# Designing a minibinder against a Planctomycetia putative restriction endonuclease domain-containing protein

An arginine stands at the start of an exposed helix on the target, a putative restriction endonuclease domain-containing protein from Planctomycetia. Small and hydrophobic residues follow it along the helix, with strands and loops nearby. The starting design is a minibinder of 64 residues in three helices.

Target sequence: MATTSTPRLMTAEEFMKAELGEGLHELVRGEVVPVTPPGPEHGYLCSNLVTLLHVYGRRTGLGYCLSNDSAIQTTRGPDTVRGADVSFYTEARWPRSSLGPGLSPVPPDLVIEVVSPGNRRGELLAKVAEYLDARTLVVWLVYPKTRSVAIYRDSESPPVVLGADDAVEGLPELPGFRCLVSEVFA

Starting binder: MRRPGESRADYYERLIRELFRLYRAGGDGPTVAAQRAQIARINAAEDELTDAELLAIYEEPYRV

Predicted starting complex, target first:
């Protein structure tokens, strides 16, 4: 028992290069945290969301969709790096021509998280707050159990919740985007 | 701590607002300990809600 040291915190750069062993991980304010691998329903819903948003982005030229838990840095000093289920960047915020192997220098316009059975609302909402504080414009939580979409734009306001009979539309961040909530779950 | 006269649903909503405010304090975000404590409070408060109360929170107050 030589000495207690100051907490050893990992940087985002170290995290992206680290060999962390088995499973999926995120960096949360300098601490490596395991992430439960998603099940097949989660993967299917992510595929649906990517399809809807990618088609929209290609049709309009306004932006593009990323998947595969692409890394997003949300805090610095100490660093947090999240793997968002789906993210969307406008060309105005980060041109597609700038994509490369490194972390984005800016947050996405939209983050979507598909809720898994192991997720608790406290953790989900903390992540929503974190994305919004990092200047993501809008965060969606997609709930398979209730077949609903909760849209968070503002840390001071409650979300807009859309059920199975509603459409996702009229979003200032995604002009001209429209889909039925049922299409997310189809 | 839930206040005298505060419903379980109102307490839950207040904890969520406090979580969001915690991220705006100081510009560095919450400490890991503060984040974990608030997450634990929200999860415990949620465990005390009925399915009907949860549904009401999700669907009625937040529709446009």
């Amino acid at each position: 028992m030589a000495t207690t040291s100051t907490p050893r915190l990992m940087t985002a750069e170290e995290f992206m290069k680290a060999e962390l062993g088995e499973g999926l991980h995120e960096l949360v304010r300098g601490e490596v945290v395991p992430v439960t691998p998603p099940g097949p329903e989660h993967g299917y819903l992510c595929s649906n969301l990517v399809t809807l948003l990618h088609v929209y982005g290609r049709r309009t030229g306004l932006g593009y969709c990323l998947s595969n838990d692409s890394a997003i840095q949300t805090t610095r000093g100490p660093d947090t790096v999240r793997g968002a289920d789906v993210s969307f960047y406008t060309e105005a915020r980060w041109p597609r021509s700038s994509l490369g192997p490194g972390l984005s220098p800016v947050p996405p316009d939209l983050v979507i998280e598909v809720v898994s059975p192991g997720n608790r609302r406290g953790e989900l909402l903390a992540k929503v707050a974190e994305y919004l504080d990092a200047r993501t414009l809008v965060v969606w939580l997609v709930y398979p159990k209730t077949r609903s979409v909760a849209i968070y734009r503002d840390s001071e306001s409650p979300p807009v919740v859309l059920g199975a009979d509603d459409a996702v539309e009229g979003l200032p961040e995604l002009p001209g985007f429209r889909c039925l909530v049922s299409e997310v779950f189809a | 701590m839930r206040r005298p006269g505060e419903s379980r649903a109102d307490y839950y909503e207040r904890l969520i607002r406090e979580l969001f405010r915690l991220y705006r304090a100081g510009g560095d975000g919450p400490t890991v300990a503060a984040q974990r404590a608030q997450i634990a409070r929200i999860n415990a408060a949620e465990d005390e809600l009925t399915d009907a109360e949860l549904l009401a929170i999700y669907e009625e107050p937040y529709r446009v």

All structures and changes in binding described here are computed, not measured. Each variant is made from the current lead, the best design up to that point, and compared with it. Mutations are always in the binder.

## 1. R36L

Q: Does R36L damage the interface with the target?

A: Yes, predicted binding suffers badly. Arg36, in the binder's second helix, forms a salt bridge with the target's Glu31. Leucine has no charge to offer, and the variant has no reliable modelled position on the target, suggesting that this pairing helps to anchor the starting design. The starting design remains the current lead.

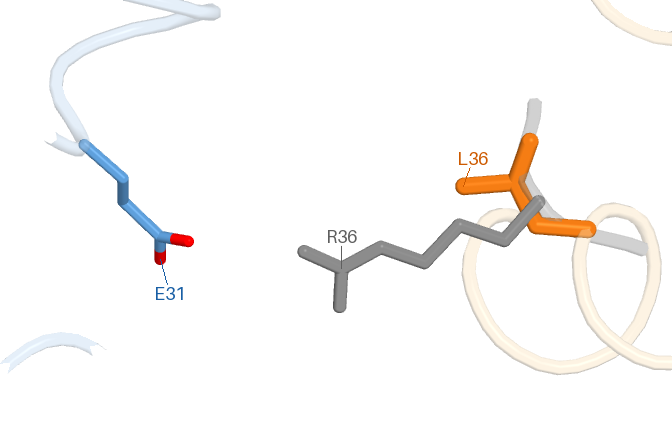
R36L beside the target's Glu31, with the old side chain in gray, the new one in orange and target residues in blue. In every panel, a dashed line is a polar contact in that particular model; the text goes by what most predictions agree on, which may be fewer bonds.

## 2. D47V

Q: How would you characterise the effect of D47V on binding?

A: Unfavourable: predicted binding falls. Asp47, also in the second helix, pairs with the target's Arg120. With valine, the complex cannot be modelled with confidence, perhaps because a greasy side chain leaves that arginine without its acidic partner. Asp47 stays.

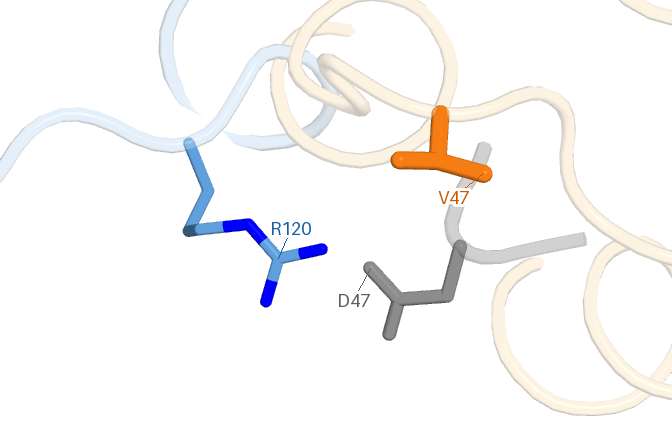
D47V near the target's Arg120, with the variant laid onto the earlier design's pose.

## 3. F20Y and R21P

Q: Do F20Y and R21P make this a weaker binder?

A: Yes, it is predicted to be weaker. Phe20, in the binder's first helix, rests against the target's Val128, Ala129, Tyr152 and Ser155, while Arg21 has no lasting contact. The variant's placement is uncertain. A hydroxyl may suit this largely nonpolar patch poorly, or proline may disrupt the helix. Neither mutation is kept.

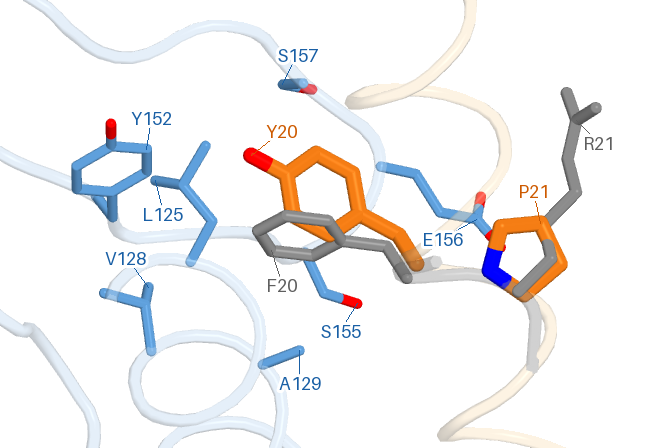
F20Y and R21P, with target residues including Val128, Ala129, Tyr152 and Ser155.

## 4. E60S and Y62F

Q: Is the E60S, Y62F variant predicted to strengthen or weaken binding?

A: It is predicted to strengthen it. In the binder's third helix, Glu60 makes no steady contact and Tyr62 lies against the target's Pro158 and Pro159. Afterwards, Ser60 grazes the target's Val161, and Phe62 brushes both prolines and Val160. Shedding a charge and a hydroxyl may suit this nonpolar stretch, though such light contacts hardly explain the gain. This variant becomes the current lead.

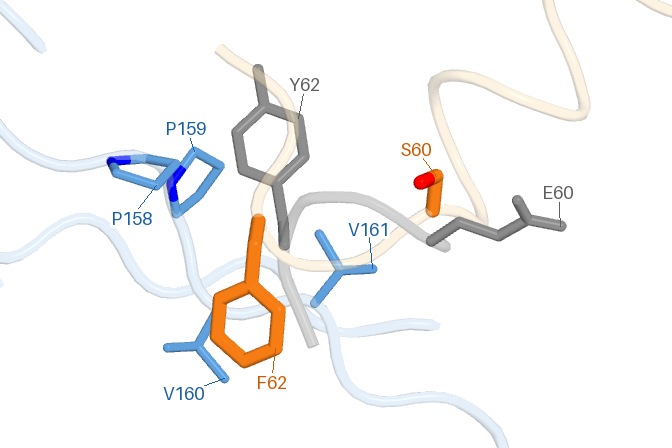
Y62F and E60S beside the target's Pro158, Pro159, Val160 and Val161.

## 5. Y23R and V32P

Q: Do Y23R and V32P harm the interface?

A: Yes, binding is expected to suffer greatly. The binder's Tyr23 covers Ala126, Ala129 and Glu130 on the target helix, and its Val32 meets the target's Arg29. No convincing complex emerges for the variant. Arginine may be a poor substitute for a flat ring over alanines, and proline could distort the second helix. Both are discarded.

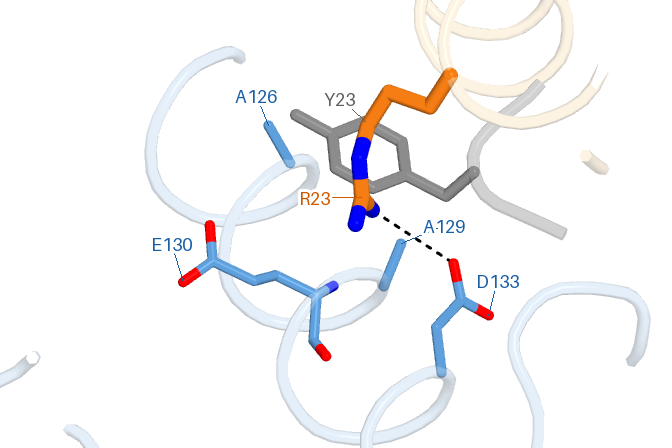
Y23R with the target's Ala126, Ala129, Glu130 and Asp133.

## 6. I39Y

Q: What effect does I39Y have on binding?

A: A strongly unfavourable one, by prediction. Ile39, in the binder's second helix, fits against the target's Gly122, Glu123 and Ala126, and the tyrosine variant finds no dependable fit. Glycine and alanine let a partner helix approach closely, so a bulky ring probably has too little room. The current lead is unchanged.

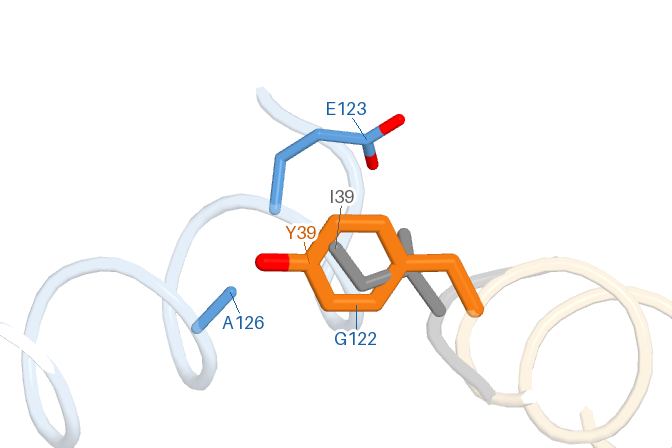
I39Y by the target's Gly122, Glu123 and Ala126, with the variant laid onto the earlier design's pose.

## 7. R17Y and I39L

Q: Is the binder weaker with R17Y and I39L?

A: Yes, far weaker in the prediction. The binder's Arg17 has no consistent target contact, whereas Ile39 occupies the close approach at the target's Gly122. Again the modelled arrangement is unreliable. Leucine matches isoleucine in size but branches farther out, so shape may matter here, although R17Y could also be responsible. Neither is carried forward.

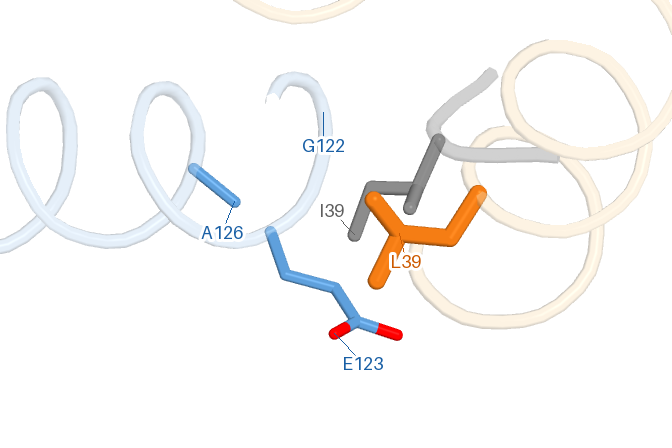
I39L with the target's Gly122, Glu123 and Ala126.

## 8. F62I

Q: Should F62I strengthen or weaken binding?

A: It is predicted to weaken it. The binder's Phe62 lightly touches the target's Pro158, Pro159 and Val160. Ile62 sits more firmly against the prolines but misses Val160, and elsewhere the binder's Tyr23 loses the target's Ala126. Firmer local contact may come at a cost to the overall fit. Phe62 is retained.

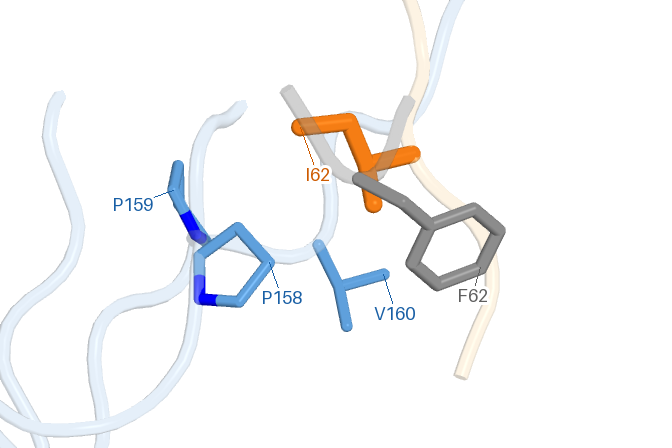
F62I beside the target's Pro158, Pro159 and Val160.

## 9. Y12E and I42L

Q: Would Y12E and I42L damage the interface?

A: Yes, predicted binding drops sharply. The binder's Tyr12 leans on the target's Arg121 and hydrogen-bonds to it, while Ile42 sits over the target's Gly122. Although glutamate could in principle pair with arginine, the variant cannot be placed with confidence. Either the missing ring or the altered branching against the glycine might be the cause. Both mutations are dropped.

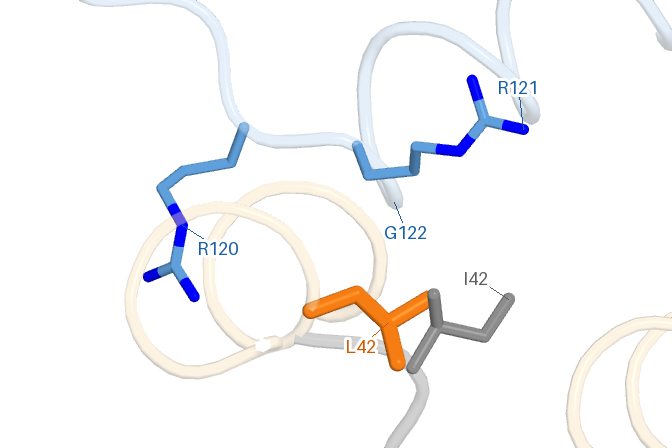
I42L near the target's Arg120, Arg121 and Gly122, with the variant laid onto the earlier design's pose.

## 10. Y58E and E59R

Q: How do Y58E and E59R affect binding?

A: Favourably: predicted binding improves. In the binder's third helix, Tyr58 rests against the target's Arg121, and Glu59 has no stable contact. Glu58 now forms a salt bridge with Arg121 and touches the target's Tyr143 and Thr146, while Arg59 skims Thr146 and Val161. The binder's Glu46 also engages Arg120 and Arg121. Better charge matching is a plausible reason, though neither mutation is tested alone. The pair joins the current lead.

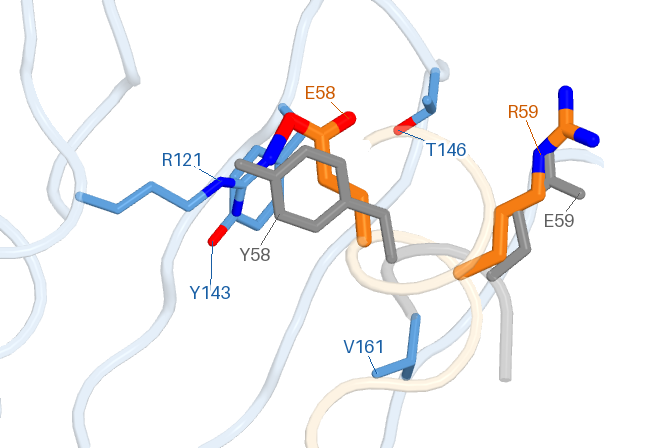
Y58E and E59R with the target's Arg121, Tyr143, Thr146 and Val161.

## 11. L19W and E58D

Q: Do L19W and E58D give a weaker binder?

A: Yes, a much weaker one is predicted. In the binder's first helix, Leu19 contacts the target's Leu125 and Ala126, whereas Trp19 moves over to Ala126 and Ala129. The shorter Asp58 keeps the salt bridge to the target's Arg121 but loses Tyr143 and Thr146. The binder's Phe20 comes away from Val128 and Tyr152, and its Tyr23 trades Ala126 for Asp133. Tryptophan may be prising the first helix away, though the aspartate could contribute. Neither is adopted.

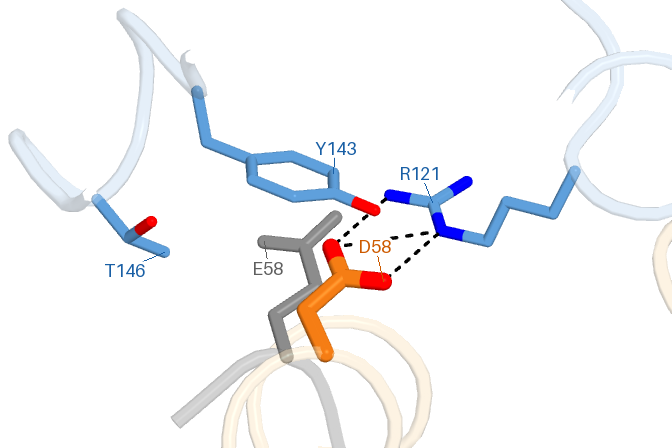
E58D with the target's Arg121, Tyr143 and Thr146.

## 12. I39V, E46M and P61F

Q: Are I39V, E46M and P61F together predicted to strengthen or weaken binding?

A: They are predicted to strengthen it greatly. Val39 keeps the target's Gly122 and Glu123 but gives up Ala126. Met46 sacrifices the glutamate's salt bridge to Arg120 and hydrogen bond to the Arg121 backbone, yet still lies along Arg121. Where Pro61 touched the target's Val161, Phe61 meets Pro158 and Pro159.

Elsewhere, the binder's Glu13 reaches Pro158, Ile42 reaches Leu125 and Leu54 reaches Arg121. Its Tyr12 lets go of Arg121, and its Arg24 loses a hydrogen bond to the Ser155 backbone. A smaller residue at the close approach and more nonpolar contact around it may seat the binder better, but the credit cannot be divided. All three enter the current lead.

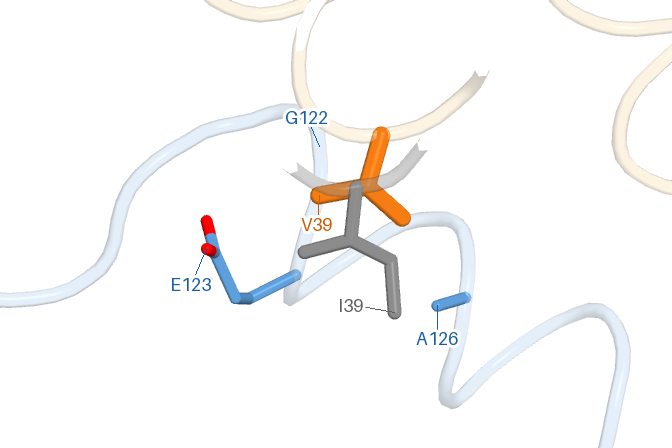
I39V with the target's Gly122, Glu123 and Ala126.

## 13. I16V and D28N

Q: Is the interface damaged by I16V and D28N?

A: Yes, binding likely suffers, according to the model. The binder's Val16 still touches the target's Leu125, as isoleucine does. In the binder's loop, Asn28 gains backbone-mediated hydrogen bonds to the target's Arg29 and Arg76, where Asp28 has no steady partner. However, the binder's Glu13 loses Pro158, and its Leu55 loses Thr146 and Ser148. The new bonds apparently do not repay the lost packing, and the current lead stands.

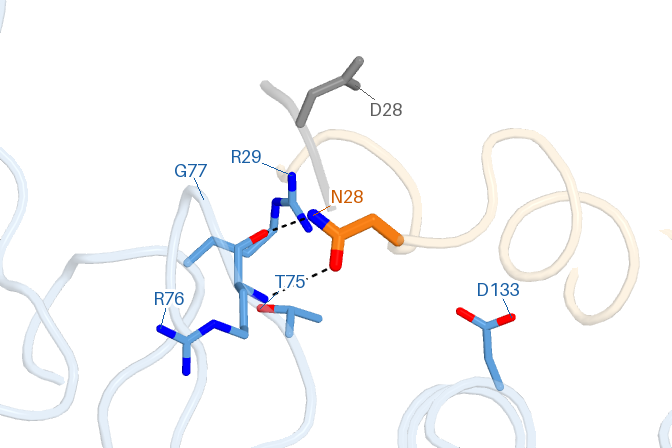
D28N near the target's Arg29 and Arg76, with the old binder laid onto the new pose.

## 14. Y23F and V32L

Q: How would you describe the effect of Y23F and V32L?

A: Neutral: predicted binding is about the same. The binder's Phe23 covers the target's Ala126, Ala129 and Glu130 just as tyrosine does, suggesting that the ring matters more than the hydroxyl. Leu32 makes fuller contact with the target's Arg29 than valine, without an evident net benefit. The current lead keeps Tyr23 and Val32.

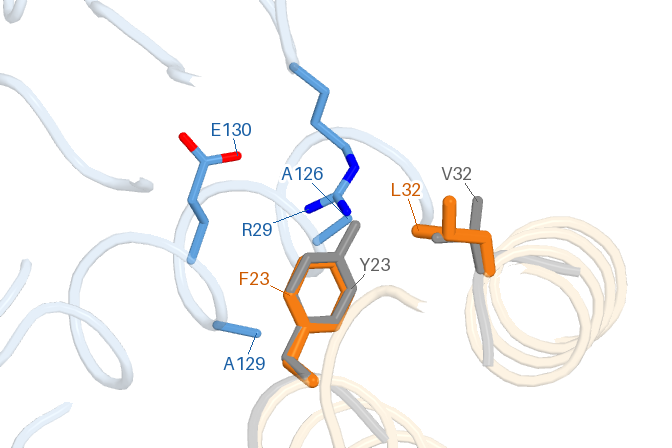
Y23F and V32L with the target's Arg29, Ala126, Ala129 and Glu130.

## 15. E13Q

Q: Does E13Q make this a weaker binder?

A: No, it is predicted to be stronger. Glutamate and glutamine at this first-helix position both touch the target's Pro158. The binder's Phe20 exchanges the target's Ser155 for Leu132, and its Arg24 swaps a hydrogen bond to Ser155 for a salt bridge with Asp154. A neutral amide may sit more comfortably by a loop carrying the acidic Asp154 and Glu156. This variant becomes the current lead.

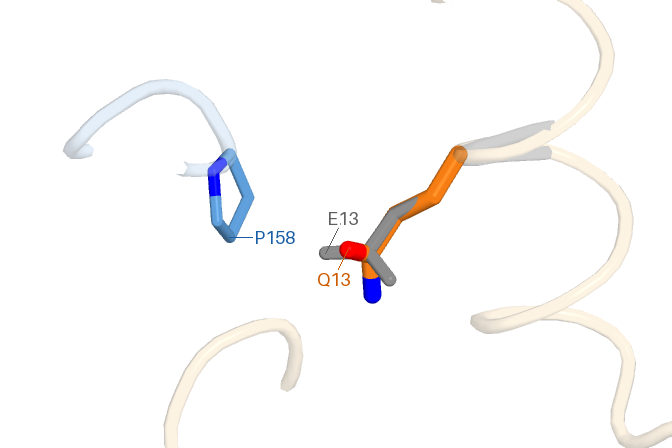
E13Q beside the target's Pro158.

## 16. Y23F and P30L

Q: Is the Y23F, P30L variant expected to strengthen or weaken binding?

A: It is predicted to weaken it considerably. The binder's Phe23 preserves the tyrosine's contacts, and neither Pro30 nor Leu30 steadily touches the target. Yet Phe20 slips from the target's Leu132 back to Ser155, Arg24 loses Asp154, and the binder's Gly27 loses its backbone hydrogen bond to Arg29. Since Y23F was tolerated alongside V32L, suspicion falls on removing a proline that may shape the start of the second helix. Neither mutation is kept.

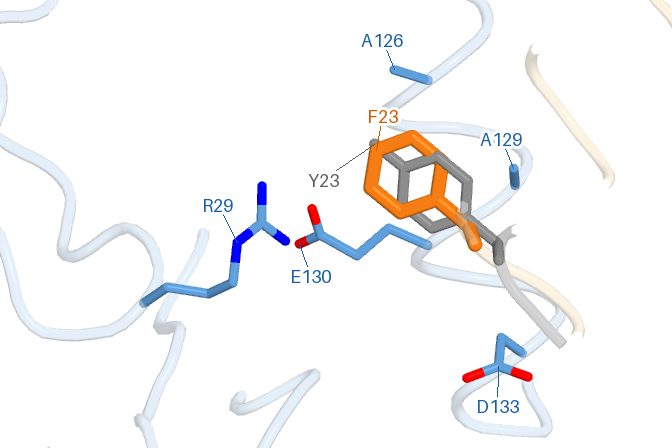
Y23F with the target's Arg29, Ala126, Ala129, Glu130 and Asp133.

## 17. D28N and Q35E

Q: Do D28N and Q35E hurt the interface?

A: Yes, predicted binding suffers heavily. Neither original residue has a lasting target contact. The binder's Asn28 hydrogen-bonds to the backbone of the target's Arg76 and Gly77, while Glu35 pairs with Arg29 and touches Ala126 but lies close to the like-charged Glu130. The binder shifts, gaining contacts with the target's Arg121, Ser155 and Asp133 while losing Leu132, the Asp154 salt bridge and Gly27's bond to Arg29. Repulsion may contribute, as may D28N, which appears in another weakened variant. Both are set aside.

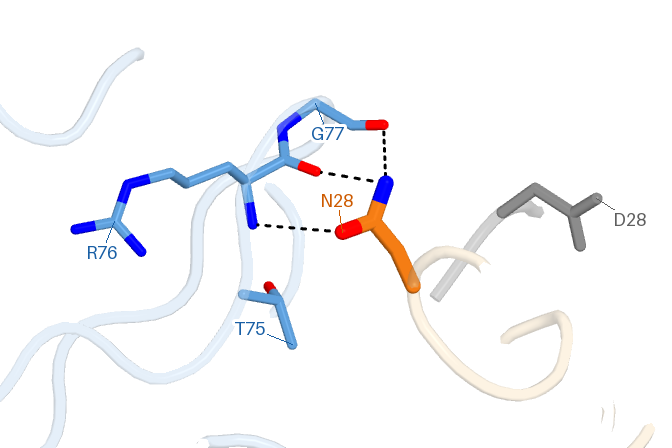
D28N near the target's Thr75, Arg76 and Gly77, with the old binder laid onto the new pose.

## What the target wants from a binder

The best design is variant 15, carrying E13Q, I39V, E46M, Y58E, E59R, E60S, P61F and Y62F. Its interface is modelled with confidence, and it is predicted to bind far better than the starting design.

Final binder: MRRPGESRADYYQRLIRELFRLYRAGGDGPTVAAQRAQVARINAAMDELTDAELLAIERSFFRV

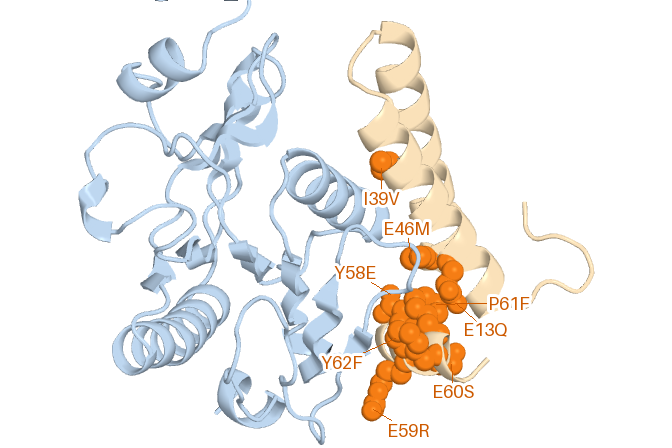
The final complex, with the target in pale blue, the binder in pale orange and side chains that differ from the start as orange spheres.

The predictions favour a snug, nonpolar fit along the target helix. The binder's Ile16 and Leu19 cover Leu125, Phe20 fills the patch formed by Val128, Ala129, Leu132 and Tyr152, and an aromatic ring at position 23 spans Ala126 to Glu130. Opposite the target's Gly122, the best design uses the beta-branched Val39 and Ile42, with Asn43 supplying hydrogen bonds.

Around the target's Arg121, the favoured arrangement combines nonpolar Met46 and Leu54 with the charge of Glu58. Predicted salt bridges line the rim, joining the binder's Asp47, Arg24, Asp51 and Arg59 to the target's Arg120, Asp154, Lys145 and Asp166, respectively. The target's stretch from Pro158 to Val160 appears to suit the binder's neutral Gln13 and its phenylalanines at 61 and 62.

The predictions argue against bulk at binder position 39, isoleucine at 62, and hydrophobic replacements for Arg36 or Asp47. Less certainly, because these mutations come in pairs, they discourage tryptophan at 19, new prolines within helices, loss of Pro30, asparagine at 28 and an acid near the target's Glu130. A new contact appears to help only when the rest of the interface stays well seated.